User: The target is an AA1-like domain-containing protein from Pleosporales.

Target sequence: MRFSTALVSLAATLPLVSAVDFNSFNDPQCNGFQEHYHLNPNSKGNLADTRRSFLVNGAQAGCHLKFYTGLNQAPNDGSTLSFTTETDNECYWTSDNRQFRSFGFYCP

Starting nanobody, numbered sequentially: DVQLVESGGGLVQPGGSLRLSCAASESTFSRRSYAWYRQGPGEQRELVAVINPIGSTMYADSVKGRFTISRDNAKNMVYLLMSNLRPEDTAVYYCNRFGGTPWGQGTQVTVSS

Predicted structure:
Amino acid sequence: MRFSTALVSLAATLPLVSAVDFNSFNDPQCNGFQEHYHLNPNSKGNLADTRRSFLVNGAQAGCHLKFYTGLNQAPNDGSTLSFTTETDNECYWTSDNRQFRSFGFYCP
Amino acid sequence: DVQLVESGGGLVQPGGSLRLSCAASESTFSRRSYAWYRQGPGEQRELVAVINPIGSTMYADSVKGRFTISRDNAKNMVYLLMSNLRPEDTAVYYCNRFGGTPWGQGTQVTVSS
Repeated sequence: MRFSTALVSLAATLPLVSAVDFNSFNDPQCNGFQEHYHLNPNSKGNLADTRRSFLVNGAQAGCHLKFYTGLNQAPNDGSTLSFTTETDNECYWTSDNRQFRSFGFYCP
Repeated sequence: DVQLVESGGGLVQPGGSLRLSCAASESTFSRRSYAWYRQGPGEQRELVAVINPIGSTMYADSVKGRFTISRDNAKNMVYLLMSNLRPEDTAVYYCNRFGGTPWGQGTQVTVSS
């Protein structure tokens, strides 16, 4: 009897996705005052103040970040900024210099 | 390997229009930011326009309202549409990843009567 039960280890359920790291910036093109964020998968939150641009510095394949102009992910419509997190050192902003106040990190 | 190839430069009269093209041969094109730069005679290279992976843009003050950067992710192309050209727009125009190196050959734009 050797096979019994050892293979039901919870270690076989290794997490597929890790945290993302990004910086928020006051000005477009990742200029000006910045703050660092470290987010677990599928987490949401508010930015400390309005921010205009974002840079991923801890990429995570298969996920995306979404930024909202209001607090608490509002509104969730065409006024958001959304991008995949697969590429480090790319800066994201909108052409109209839109300001954002909250975020969500979404992973399948 | 050649990553970026600029084309579309030429001689044009003041007030005219010209469209520059940049062919990129990299698999990550759709996830990268690209920019047009220019260097006039005896001048330093300067940023003209930048476009990020989602199509958002920023322009140098000297070209706002006259130049349009765009991209086609299906063709891996970046474009610069230049309108109402002036003699001071005369330069070699370069395409590159935003903040990237090295530089290609560029394409010459000459605005002259």

Reply: All structures and binding outcomes here are computational predictions, not measurements.

User: The first mutant is P53->R, in the nanobody's CDR2. What does it do?

Reply: P53 rests against the target's Y92. The mutant scores below the starting design, and the model cannot place it reliably. A long, flexible arginine probably replaces neither proline's compact fit against the aromatic ring nor its stiffening of the loop.

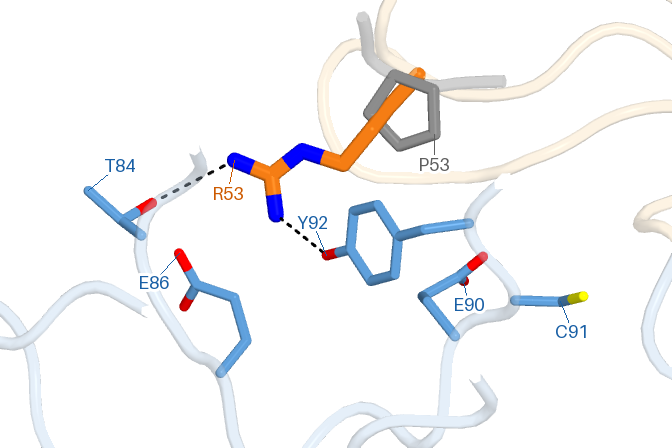
P53->R near the target's E90 and Y92, with the old side chain gray, the new one orange and target residues blue. In every panel, a dashed line is a polar contact in that particular model; the discussion ignores those that don't recur across predictions.

User: What about N52->Q/F98->T?

Reply: N52 in CDR2 lies against the target's W93 and hydrogen-bonds to its backbone, while F98 in CDR3 grazes the target's Q29. The mutant is far less likely to bind, by the model, and its position is uncertain. The longer glutamine may overshoot the backbone, but either substitution could be responsible.

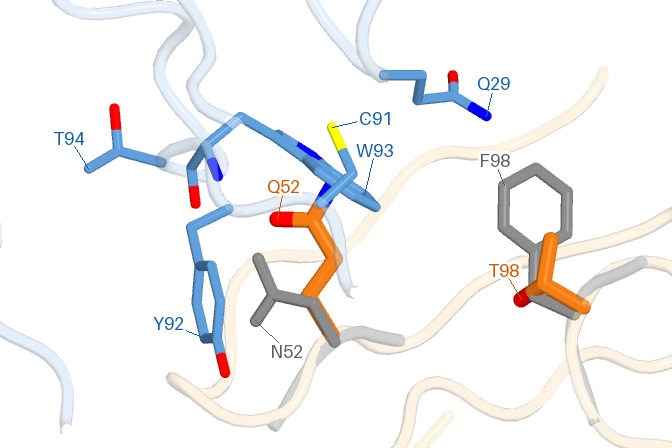
N52->Q/F98->T laid onto the earlier pose, near the target's Q29 and W93.

User: How does M58->A fare?

Reply: M58 in CDR2 touches the target's P28, Q29 and W93. The mutant is superior by the score and becomes the baseline. A58 retains contact with Q29, while the binder's R32 loses its packing against the target's E90. Lost contacts do not explain a gain, though the methionine may have crowded this patch.

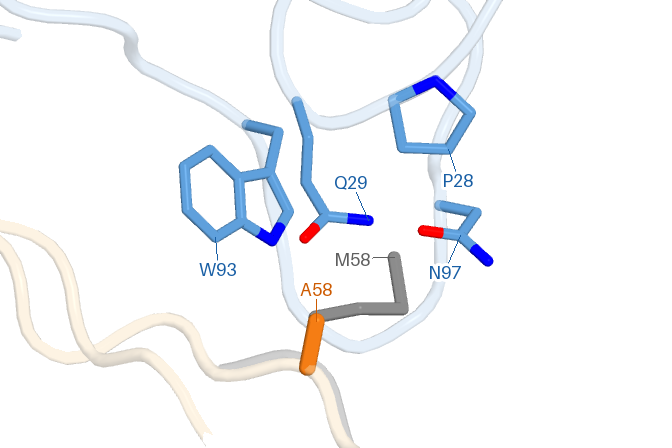
M58->A beside the target's P28, Q29 and W93.

User: And R31->V, in CDR1?

Reply: R31 leans on the target's E86. The mutant scores about level with the baseline, which stays. Valine only brushes the target's E86, T87 and E90, so the arginine's contact seems to contribute little.

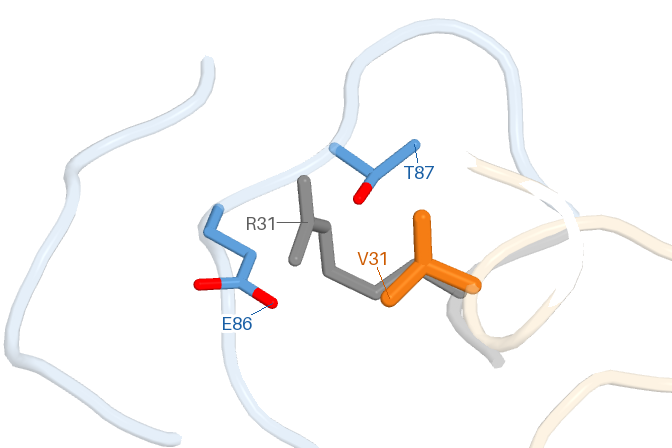
R31->V beside the target's E86 and T87.

User: What happens with R32->K/V50->N?

Reply: R32 in CDR1 touches the target's T87, hydrogen-bonds to the backbone of D88 and forms a salt bridge with E90. V50 in CDR2 sits against the target's W93. The mutant is predicted to bind much more weakly, with no dependable placement. Lysine keeps the charge but lacks arginine's broad hydrogen-bonding head, and asparagine may fit poorly beside the tryptophan. Their effects cannot be separated.

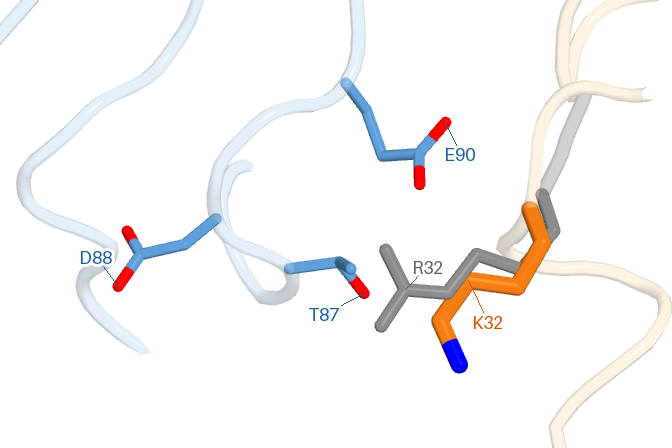
The R32->K substitution near the target's T87, D88 and E90.

User: What does I54->F do?

Reply: I54 in CDR2 nestles against the target's Y92. The mutant is far inferior by the score, and the model finds no convincing arrangement. Both side chains are hydrophobic, so the likely problem is the size and shape of the rigid ring.

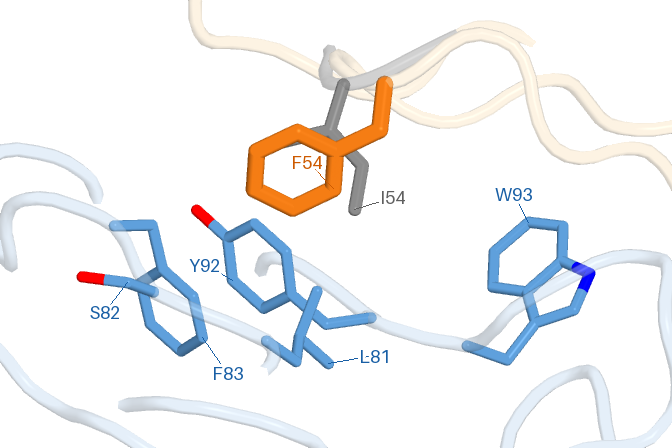
I54->F near the target's L81, F83 and Y92.

User: What about G99->R, in CDR3?

Reply: G99 has no consistent contact with the target. The mutant is predicted to bind much more tightly and becomes the baseline. R99 hydrogen-bonds to the target's N31 and the backbone of Q29, and the binder's F98 now settles against Q29. Arginine's reach and hydrogen-bond donors appear to anchor CDR3 on this polar loop.

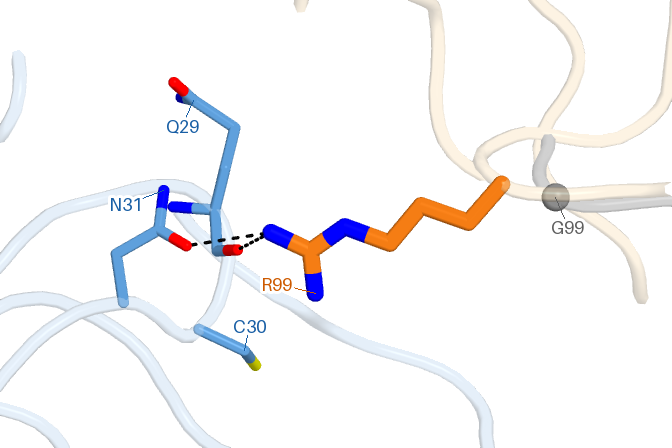
G99->R beside the target's Q29, C30 and N31.

User: How does S56->L compare?

Reply: S56 in CDR2 touches the target's W93 and T94 and hydrogen-bonds to the W93 backbone. The mutant scores far below the baseline, and its placement is unreliable. Leucine cannot make that bond, and its bulk probably does not fit so close to the target's main chain.

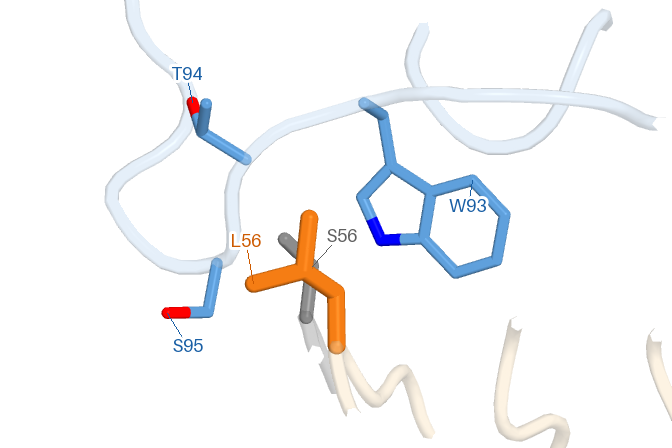
S56->L beside the target's W93, T94 and S95.

User: And V50->S/S56->G?

Reply: V50 contacts the target's W93, and S56 has its backbone bond to W93 and its contacts with W93 and T94. The mutant is more likely to bind, by the model, so both substitutions enter the baseline. S50 stays against W93 and adds a hydrogen bond to the target's Q29. G56 only skims the target's W93 and S95, while the binder's I54 gains contact with the target's L81.

The new bond may help, though this pair alone cannot assign credit. Since the bond from S56 can be spared here, leucine's trouble was more likely its size.

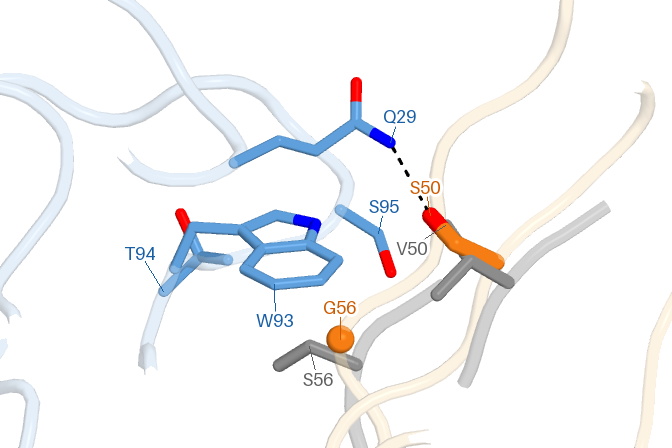
V50->S/S56->G near the target's Q29, W93 and S95.

User: What comes of N52->D/A58->K?

Reply: N52 still bonds to the backbone of the target's W93 and rests against that residue, and A58 now touches both Q29 and W93. The mutant is far inferior by the score, with no clear docking position. Aspartate lacks asparagine's hydrogen-bond donor, and lysine restores a long side chain where shortening was favored. Either could account for the drop.

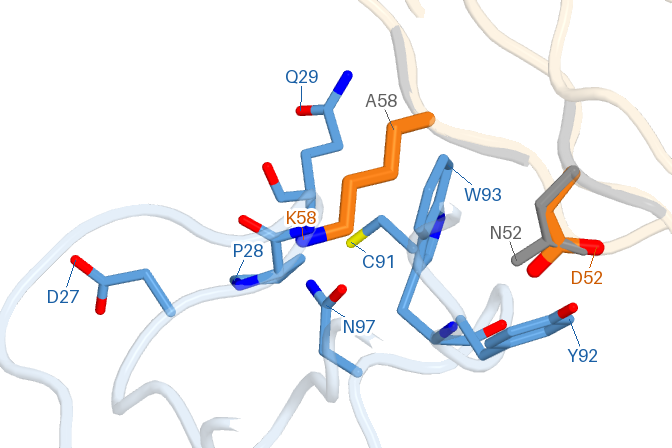
N52->D/A58->K laid onto the earlier pose, near the target's P28, Q29 and W93.

User: What about N52->Y by itself?

Reply: This replaces the same asparagine, with its packing and backbone bond at the target's W93. The mutant is much less likely to bind, by the model, which cannot settle on a placement. Here position 52 alone is responsible. Together with the glutamine and aspartate mutants, this suggests a need for a short, neutral amide.

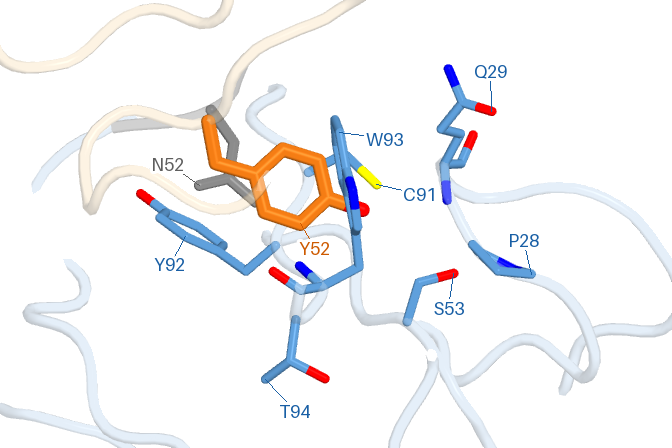
N52->Y laid onto the earlier pose, near the target's Y92 and W93.

User: What if position 50 reverts, with S50->V?

Reply: S50 hydrogen-bonds to the target's Q29 and touches W93. The mutant scores far below the baseline. Valine contacts both residues but cannot form the bond. This isolates serine's value, at least with G56 present, and suggests that a small hydroxyl suits the spot better than hydrophobic contact alone.

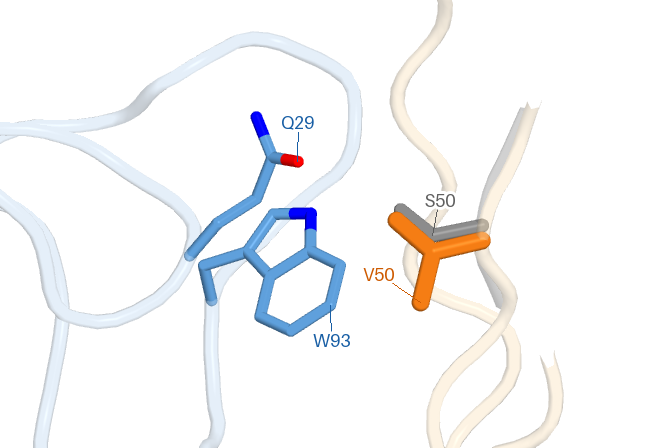
S50->V beside the target's Q29 and W93.

User: How does S33->Y/G56->M do?

Reply: S33 in CDR1 hydrogen-bonds to the target's E90 through both backbone and side chain, and G56 lies lightly against the target's W93 and S95. The mutant is predicted to bind far more weakly, and its pose is uncertain. Tyrosine would move the hydroxyl well away from where serine holds it, while methionine may crowd position 56 as leucine seemed to. Neither can be blamed alone.

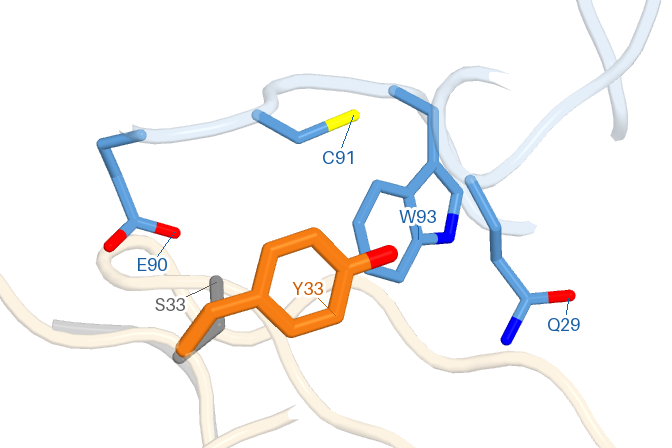
The S33->Y substitution laid onto the earlier pose, near the target's E90 and W93.

User: And R31->L?

Reply: In the current baseline, R31 touches the target's E86 and T87, with a salt bridge to the former and a hydrogen bond to the latter. The mutant is about equally likely to bind, by the model, and is not adopted. Leucine touches both residues without the polar bonds, which therefore seem dispensable.

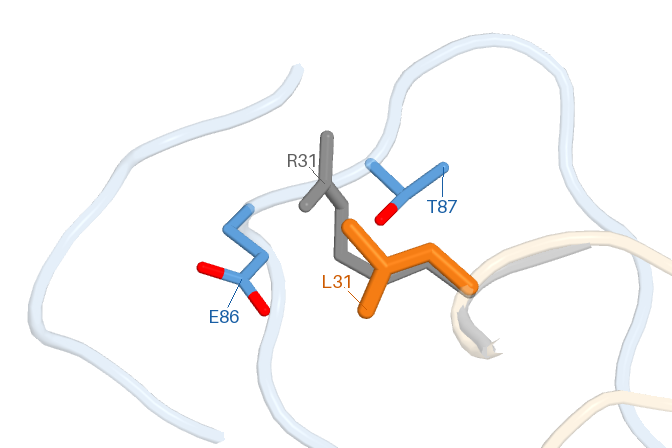
R31->L beside the target's E86 and T87.

User: What about its neighbor, with R32->I?

Reply: R32 has its contact with the target's T87, its bond to the D88 backbone and its salt bridge with E90. The mutant is far inferior by the score. Isoleucine makes only glancing contact with T87 and E90. This acidic stretch apparently needs the reach, charge and hydrogen bonding of arginine here.

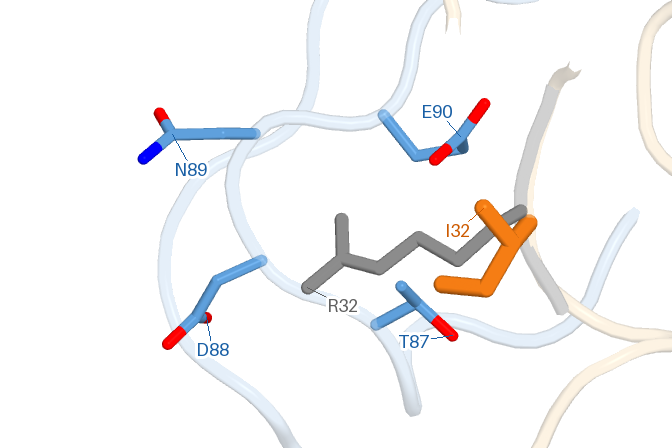
R32->I near the target's T87, D88 and E90.

User: What does R31->K do?

Reply: R31 lies along the target's E86 and T87, salt-bridged to one and hydrogen-bonded to the other. The mutant scores about the same as the baseline, which is retained. Lysine keeps the packing and salt bridge with E86 but loses T87. With valine and leucine also tolerated, charge seems to matter little at this position.

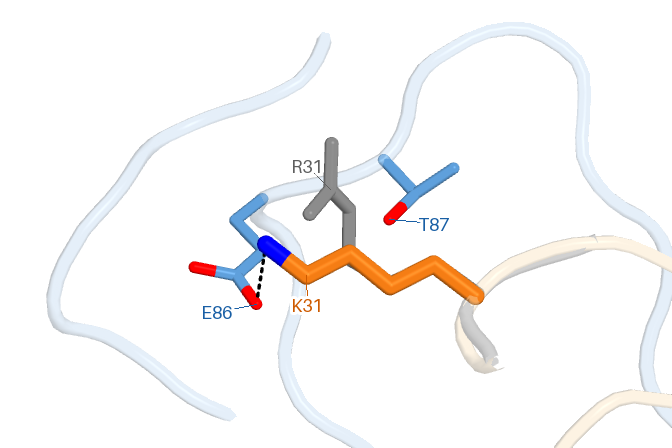
R31->K beside the target's E86 and T87.

User: Which design is best overall, and what does this target want?

Reply: The best carries V50->S/S56->G/M58->A/G99->R. It scores far above the starting design, and the model is confident in its interface.

Final sequence: DVQLVESGGGLVQPGGSLRLSCAASESTFSRRSYAWYRQGPGEQRELVASINPIGGTAYADSVKGRFTISRDNAKNMVYLLMSNLRPEDTAVYYCNRFRGTPWGQGTQVTVSS

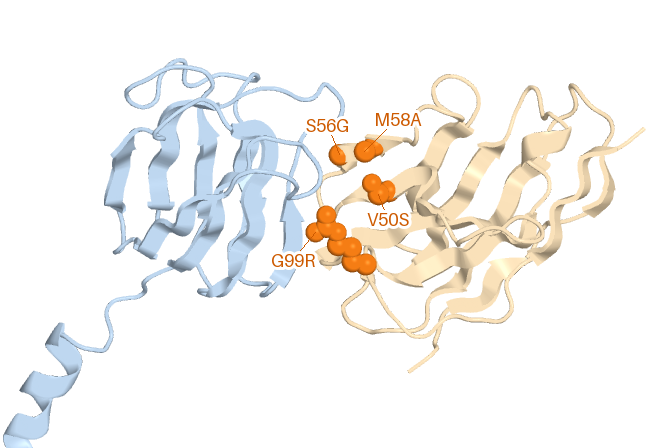
The final complex, with the target pale blue, the binder pale orange and side chains that differ from the start shown as orange spheres.

The predictions favor a binder that grips the target's stretch from T87 to S95 and also reaches its loop at Q29 and N31. In CDR1, they favor arginine at 32 to engage the target's E90 and D88 backbone. S33 also bonds to E90, though it was never changed alone. Position 31 accepts either positive or aliphatic side chains.

In CDR2, they favor a close fit around the target's Y92 and W93: a short amide at 52 for the W93 backbone, proline at 53 and isoleucine at 54 against Y92, and small residues at 56 and 58. The binder's T57 bonds to the target's W93 and S95, but is untested. At the target's Q29 loop, the predictions favor serine at 50 and arginine at 99 as hydrogen-bond partners, with the binder's F98 resting alongside.

They disfavor larger side chains at binder positions 52, 53, 54 and 56, and trading the polar groups at 32 or 50 for hydrophobic ones.